Researcher: How does a binder grip a surface where acidic side chains surround aromatic rings and exposed backbone? Those charged and polar groups need partners if they are to give up water. The site belongs to a 2'-5' RNA ligase from Halolamina, and the design is an 83-residue minibinder.

Target sequence: MNLRVPPAVERLADRLHPKLTPFEQVRGRHTLVVKRIEADTWQRGGGGVRERLRRILDGTKPFPVRIDGVDYFADPPDGRGPVVYLSVESEGIRQLHRRLCREFPVVDDLEGENYVPHVTLARGGSVADAERVAETAIDPVEWTAERALTWDREHREAVDRFRLRG

Starting binder: MSEYLKKIESLGNSPKLSEKTRKLFRAAWNEAKEKEGLETIEGGALLKPLLSPVQLEIKDPEEKKAFWKLMVAVHAYRRKLRQ

Co-folded model of the target and the binder:
């Protein structure tokens, strides 16, 4: 389950794109993951998962999100590193993540106290190149999170859309 | 010492890490402390590039999980220092 990133975040990613050419994969579409909900959970819960997400999000006030830096993971647990990303700061996203962890299975290495909110820009290549990109100063981007979605990785499309109402 | 650094020190000395890994952590910790001081932007920024090569050499899955918790704490500290 993801937050929608605003056009300003996509423009920021576009400005950084020339620095990302050393990496094996550069993202053309950017996401901000709040909670992973595994395919098994979707299969067992069906419409109940969707309804629970809607209830939680209907009860969640829109909250500020800030991007203020570039950083990287050298060796992340869920795939090929390094991962270069936009660093996200938001107390609201952390609170929403914790609430979702009470309702859905926690992914051990990636969630709960290990949750690092981020927007992936690129992955694969050298840590030295990731370090150099992470030194890039950026103008911060700040917005109010008002919309969330679920993403179908197989078909590369949004499946469900939600509003944060409060 | 800040709560961020106390957590990093605790995780870097975890018994879940091998003795070799804990020694490499302490070397990185002491280098950042000596060069810049750990409570400076520059010193805090050094922890990650000093620890990334250590992370890449860990093969044992349980040790990798424990070291990842350390790197998460390092990420949190770097973000705090940018404020």
């Amino acid at each position: 389950m993801n937050l929608r990133v605003p056009p300003a975040v996509e423009r920021l990613a576009d400005r950084l794109h020339p620095k990302l050419t050393p990496f094996e994969q550069v993202r053309g579409r950017h996401t901000l993951v709040v909670k992973r909900i595994e395919a098994d959970t979707w299969q067992r819960g069906g419409g109940g998962v969707r309804e629970r997400l809607r209830r939680i999000l209907d009860g969640t006030k829109p909250f500020p999100v800030r991007i203020d830096g570039v950083d990287y993971f050298a060796d992340p647990p869920d795939g090929r590193g390094p991962v270069v990303y936009l660093s996200v700061e938001s107390e609201g996203i952390r609170q929403l993540h914790r609430r979702l962890c009470r309702e859905f299975p926690v992914v051990d290495d990636l969630e709960g106290e290990n949750y690092v909110p981020h927007v992936t820009l690129a992955r694969g290549g050298s840590v030295a190149d990731a370090e150099r990109v992470a030194e890039t100063a950026i103008d911060p981007v700040e917005w109010t999170a008002e919309r969330a979605l679920t993403w179908d990785r197989e078909h590369r499309e949004a499946v469900d859309r939600f509003r944060l109402r409060g | 010492m800040s709560e961020y650094l106390k957590k990093i020190e605790s995780l870097g000395n975890s018994p879940k890490l091998s003795e070799k890994t804990r020694k490499l952590f302490r070397a990185a910790w002491n280098e950042a402390k000596e060069k810049e001081g750990l409570e400076t932007i520059e010193g805090g920024a050094l922890l990650k590039p000093l620890l990334s090569p250590v992370q890449l050499e860990i093969k044992d899955p349980e040790e990798k999980k424990a070291f990842w918790k350390l790197m998460v704490a390092v990420h949190a500290y770097r973000r705090k220092l940018r404020q």

Modeller: The structures and binding effects here, however plausible, are all computed rather than measured.

Researcher: If R79W is the only swap, does binding stay the same?

Modeller: No, it is predicted to fall sharply. Binder Arg79, on helix 4, forms a salt bridge with target Glu89, though it lies near the target's positive Arg94. Tryptophan only rests against Glu89, and binder Pro49 and Arg82 lose contacts. A bulky ring probably suits this polar patch poorly.

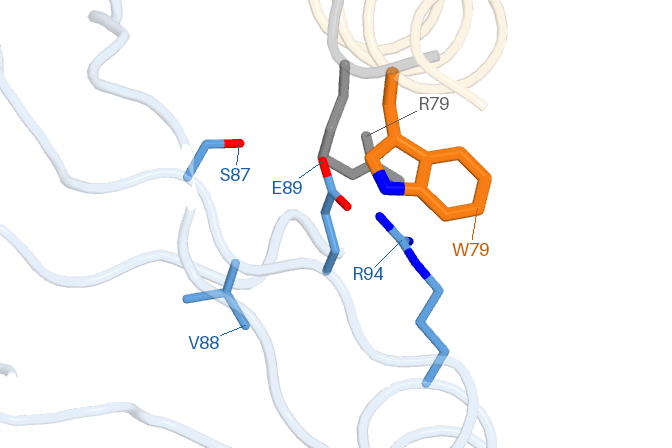
R79W near target Ser87, Glu89 and Arg94, with the old side chain gray, the new one orange and target residues blue. In every panel, a dashed line is a polar contact in that particular model; the description keeps to bonds found in a majority of the models.

Researcher: Is complex formation favoured by K48Y/H75Y?

Modeller: It is strongly disfavoured in the prediction. On helix 3, binder Tyr48 keeps lysine's contacts with target Tyr72 but loses the salt bridge to Asp71. Binder His75 lay against target Phe73 and hydrogen-bonded to Tyr85; its replacement only grazes Tyr85 and Val116. Either swap could be responsible.

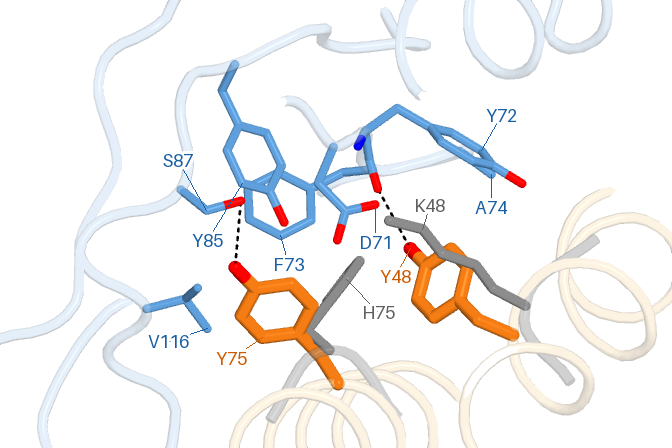
K48Y/H75Y with target Asp71, Tyr72, Phe73, Tyr85 and Val116.

Researcher: Is R79P/R82N harmful or helpful?

Modeller: Very harmful, as modelled. Both positions let go, removing salt bridges to target Glu89 and Asp71, and binder Arg78 loses its own bridge to Asp71. Proline may also distort helix 4, but the two effects cannot be separated.

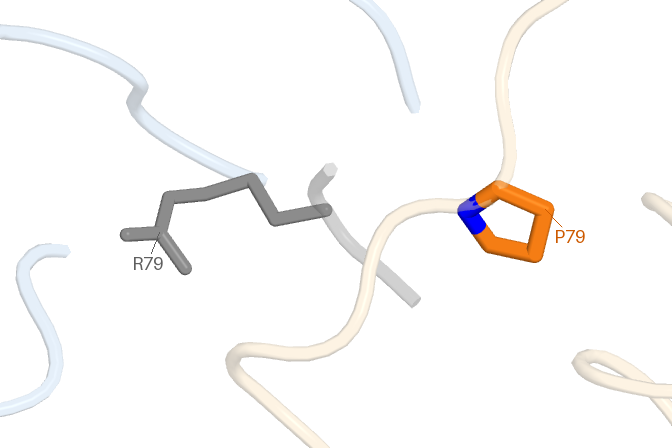
R79P, with the old binder laid onto the new pose and no target residue close enough to draw.

Researcher: Can the L50E variant out-bind the parent, our best design so far?

Modeller: No, it is expected to fall far short. Binder Leu50, on helix 3, has no lasting target contact, yet the variant cannot be placed reliably on the target. Perhaps leucine supports the binder's fold in a way that a charged residue cannot.

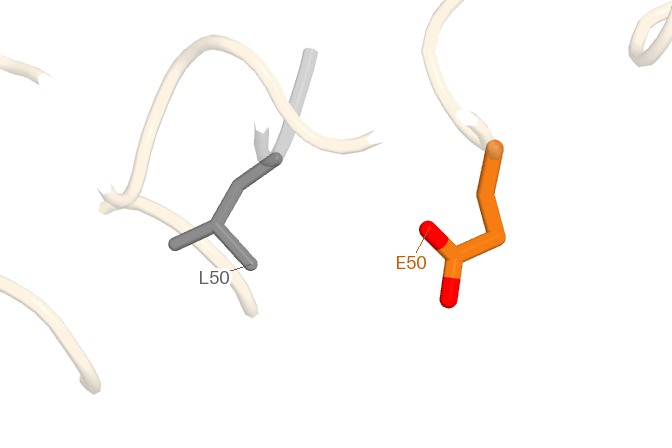
L50E laid onto the earlier design's pose, with no target residue close enough to draw.

Researcher: Would K64L alone leave binding unchanged?

Modeller: No, predicted binding drops steeply. Binder Lys64, on helix 4, pairs with target Asp75. Leucine has no charge to offer, and the variant's position becomes uncertain, suggesting that the pair helps locate the binder.

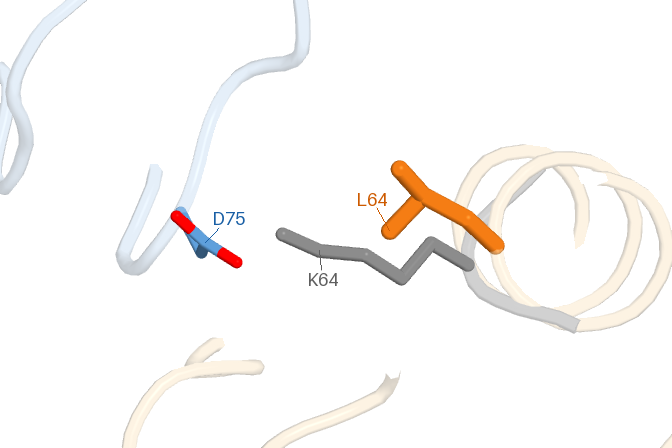
L64 of the K64L variant laid onto the earlier design's pose, beside target Asp75.

Researcher: Does W68K favour or disfavour the complex?

Modeller: It heavily disfavours the modelled complex. Binder Trp68, on helix 4, nestles against target Phe73, Pro76, Pro77 and Asp109, hydrogen-bonding to the Asp109 backbone. With lysine the binder sits differently, reaching target Ala137, Ile138 and Asp139. A new salt bridge to Asp139 apparently cannot replace the ring's fit.

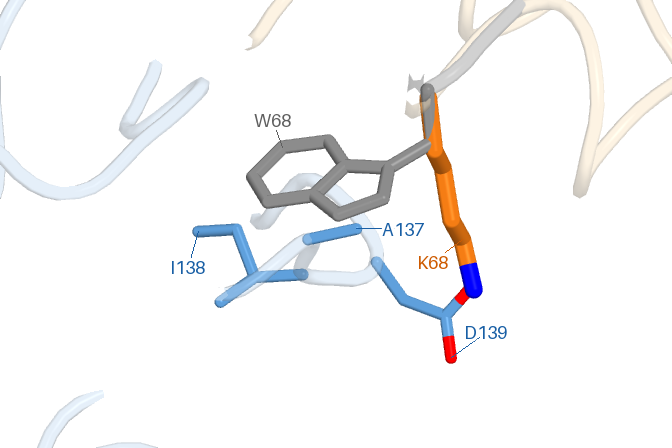
W68K near target Ala137, Ile138 and Asp139, with the old binder laid onto the new pose.

Researcher: And does W68S help or harm?

Modeller: It is predicted to do great harm. Serine retains none of tryptophan's contacts, and binder Gln55 loses its hydrogen bond to the target's Asp75 backbone. Both replacements point to a need for a large aromatic surface here.

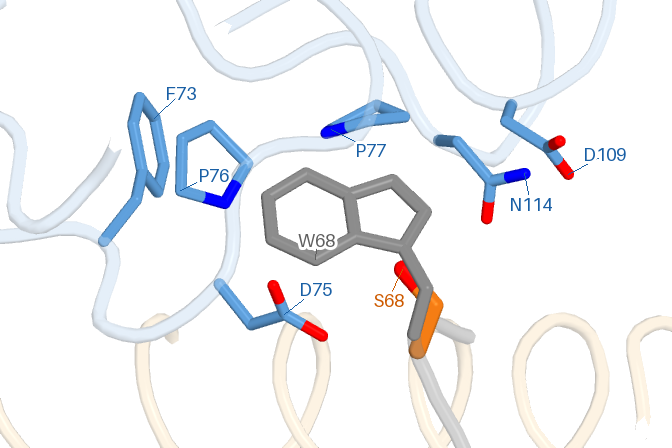
W68S with target Phe73, Pro76, Pro77 and Asp109.

Researcher: Can R79Q out-bind the parent?

Modeller: Yes, by prediction it can, and it becomes the new parent. Glutamine trades the bridge to target Glu89 for hydrogen bonds to Asp68, Ser87 and the Val88 backbone. Binder Arg82 gains a bridge to target Asp68 while losing its backbone bond to Val70, and binder Gln83 meets target Glu89. A neutral amide plausibly satisfies this patch without repelling target Arg94.

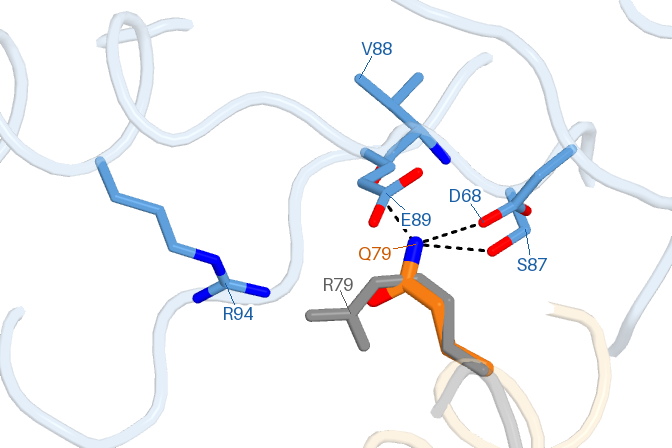
R79Q among target Asp68, Ser87, Val88, Glu89 and Arg94.

Researcher: If E9L is the only difference from that parent, is binding the same?

Modeller: No, computed binding is much weaker. Neither residue at this helix 1 position holds the target. Elsewhere, binder Gln55 and Leu56 release target Asp75, while binder Pro53 meets it. The contacts do not explain this indirect effect.

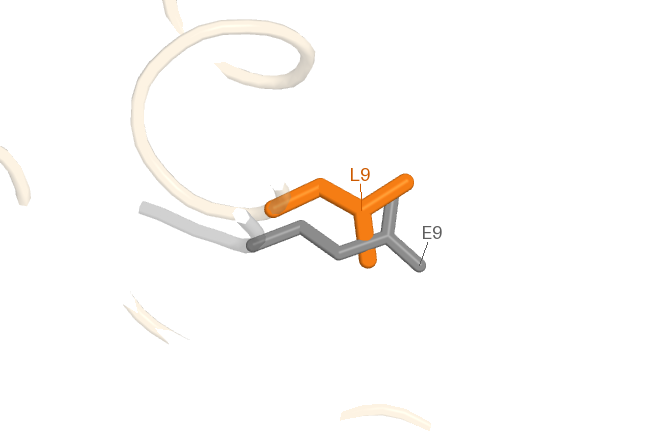
E9L, with no target residue near enough to show.

Researcher: Is association favoured by H75K?

Modeller: Disfavoured, according to the prediction. In this parent, binder His75 only brushes target Tyr85. Lysine engages target Asp71, Tyr72, Phe73 and Tyr85, but binder Lys48 abandons Asp71 and Tyr72 for target Glu135. The lysines may compete for one spot, outweighing contacts gained here and elsewhere.

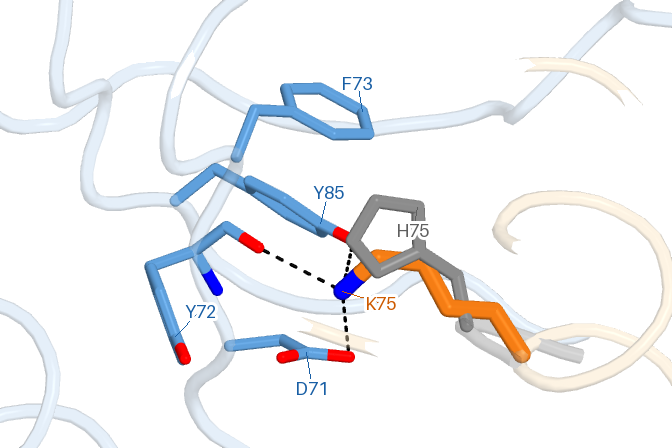
H75K with target Asp71, Tyr72, Phe73 and Tyr85.

Researcher: Is P49K/H75N harmful or helpful?

Modeller: Helpful, as modelled, and both swaps join R79Q in the parent. Binder Lys49, on helix 3, leans on target Glu131 as proline did. Binder Asn75 replaces histidine's faint contact with hydrogen bonds to target Tyr85 and the Tyr72 backbone, and binder Ser52 now bonds to Tyr72 too. Neither swap can take sole credit.

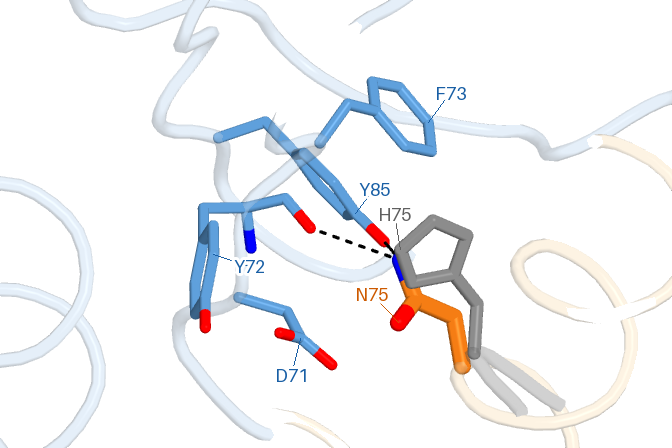
H75N with target Asp71, Tyr72, Phe73 and Tyr85.

Researcher: Can the K65N/Q79E variant beat this parent?

Modeller: No, its predicted binding falls short. On helix 4, binder Asn65 exchanges lysine's salt bridge to target Asp108 for a hydrogen bond to Asp109. Binder Glu79 still bonds to target Ser87, but loses the Val88 backbone and brings negative charge near Asp68 and Glu89. Lost attraction and added repulsion may both contribute.

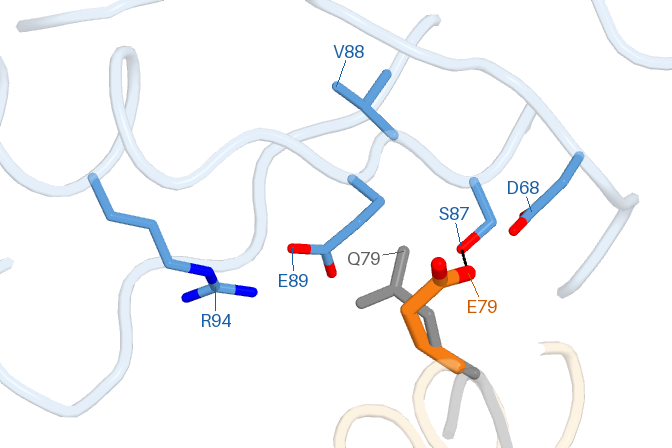
Q79E among target Asp68, Ser87, Val88, Glu89 and Arg94.

Researcher: Would binding hold steady with V72H alone?

Modeller: No, a large decrease is expected. Binder Val72, on helix 4, sits against target Asn114 and Val116. Histidine keeps both contacts and adds a hydrogen bond to the Asn114 backbone, but binder Gln55 and Gln79 lose contacts. The larger, more polar ring may unsettle the fit.

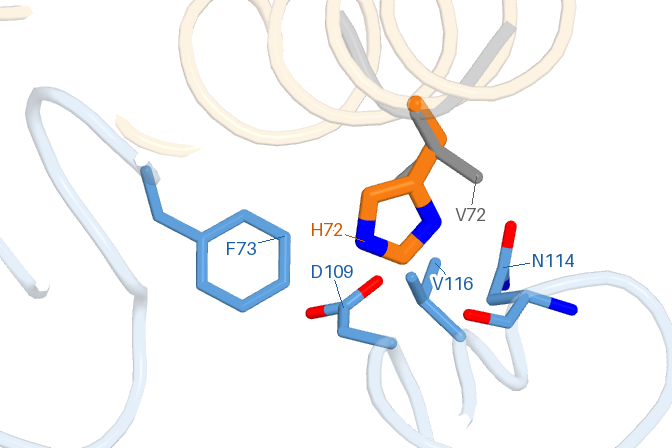
V72H with target Phe73, Asp109, Asn114 and Val116.

Researcher: Does Q55K favour complex formation?

Modeller: No, it is computed to disfavour it. On helix 3, lysine keeps glutamine's contacts with target Asp75 and adds a salt bridge. However, binder Lys64 loses its bridge to that aspartate, and binder Leu56 loses touch with it. The new pair seems to displace an existing one.

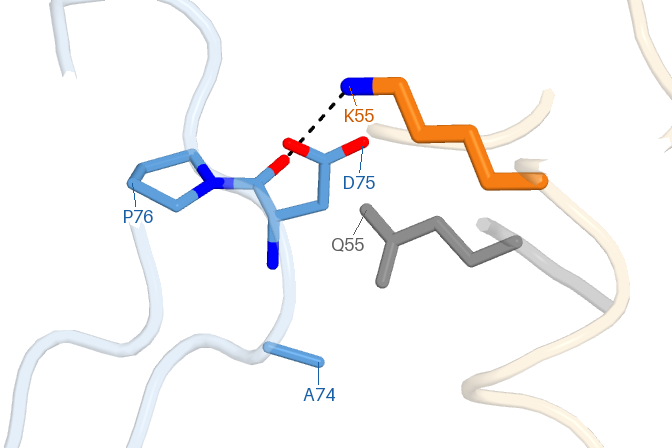
Q55K beside target Ala74, Asp75 and Pro76.

Researcher: Does K65L/R82E help or harm the complex?

Modeller: The predicted harm is large. Binder Leu65 still touches target Asp109 but cannot bridge to Asp108. Binder Arg82 paired with target Asp68 and Asp71 and bonded to Ser87; glutamate holds none of them. New packing against target Phe73 and Ala74 apparently cannot offset the lost charge pairs.

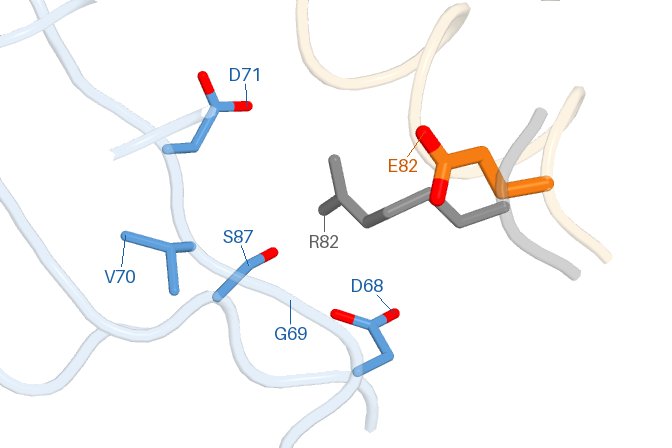
R82E with target Asp68, Gly69, Asp71 and Ser87.

Researcher: Can N75I out-bind the parent?

Modeller: No, they roughly tie in the prediction, so asparagine stays. Isoleucine gives up the hydrogen bonds to target Tyr72 and Tyr85 and lies against Phe73. Nonpolar contact seems to compensate.

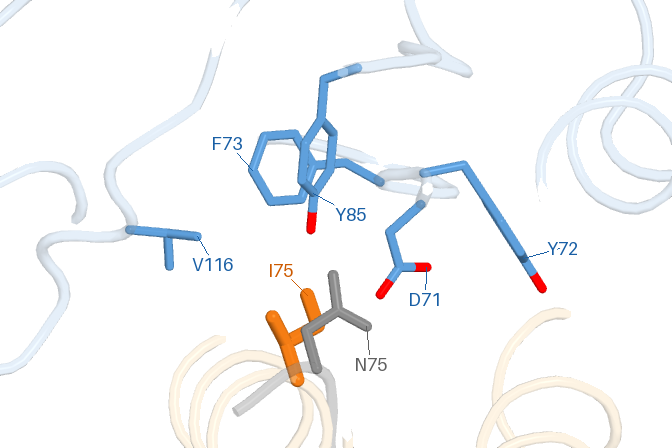
N75I with target Tyr72, Phe73, Tyr85 and Val116.

Researcher: With only Q55H/K69S changed, would binding remain the same?

Modeller: Yes, it is expected to be about the same, and the parent stays. Binder His55 touches target Asp75 without glutamine's backbone bond. On helix 4, binder Ser69 hydrogen-bonds to target Asn114, which lysine only skimmed. The effects may cancel, or both may be small.

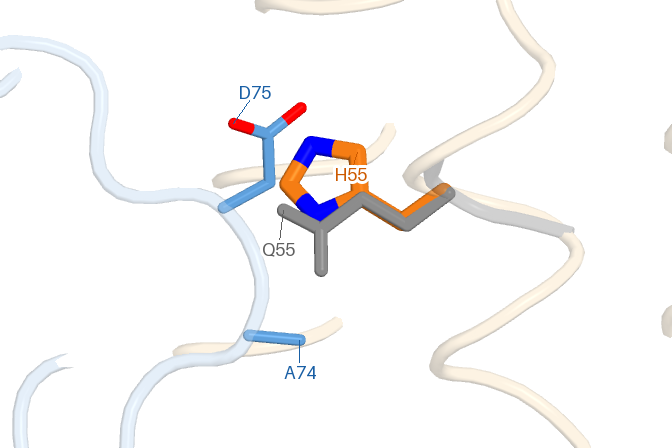
Q55H beside target Ala74 and Asp75.

Researcher: Which design comes out best overall?

Modeller: The P49K/H75N/R79Q variant, which is predicted to bind far better than the start and has a confidently modelled interface.

Its sequence: MSEYLKKIESLGNSPKLSEKTRKLFRAAWNEAKEKEGLETIEGGALLKKLLSPVQLEIKDPEEKKAFWKLMVAVNAYRQKLRQ

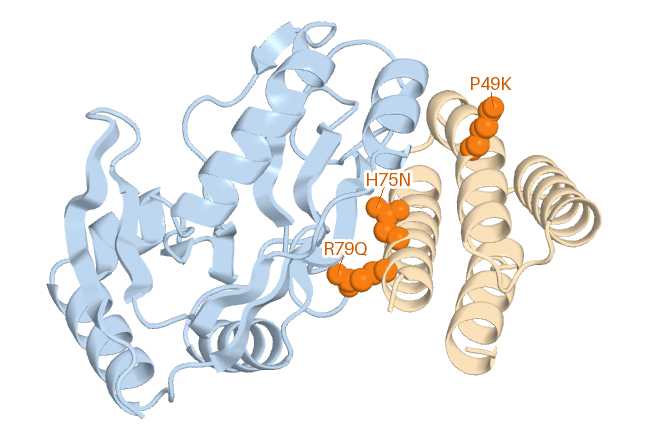
The final complex, with the target pale blue, the binder pale orange and the side chains changed by P49K/H75N/R79Q as orange spheres.

Researcher: What does this target want from a binder?

Modeller: The predictions favour a nonpolar core on helix 4: the large ring of binder Trp68 against target Phe73, Pro76 and Pro77, with compact binder Val72 alongside. Around it they favour positive side chains facing the target's aspartates: binder Lys48 and Arg78 for Asp71, Lys64 for Asp75, Lys65 for Asp108, and Arg82 for Asp68 and Asp71. Of these charges, only Lys64 is tested by itself.

Binder position 79 does best with a neutral amide, while position 75 accepts asparagine or isoleucine when binder Lys49 is present. The predictions discourage bulky rings at binder positions 72 and 79, acids facing the target's acids, and extra lysines that compete for established partners. They also favour keeping binder Glu9 and Leu50, even though neither holds the target directly.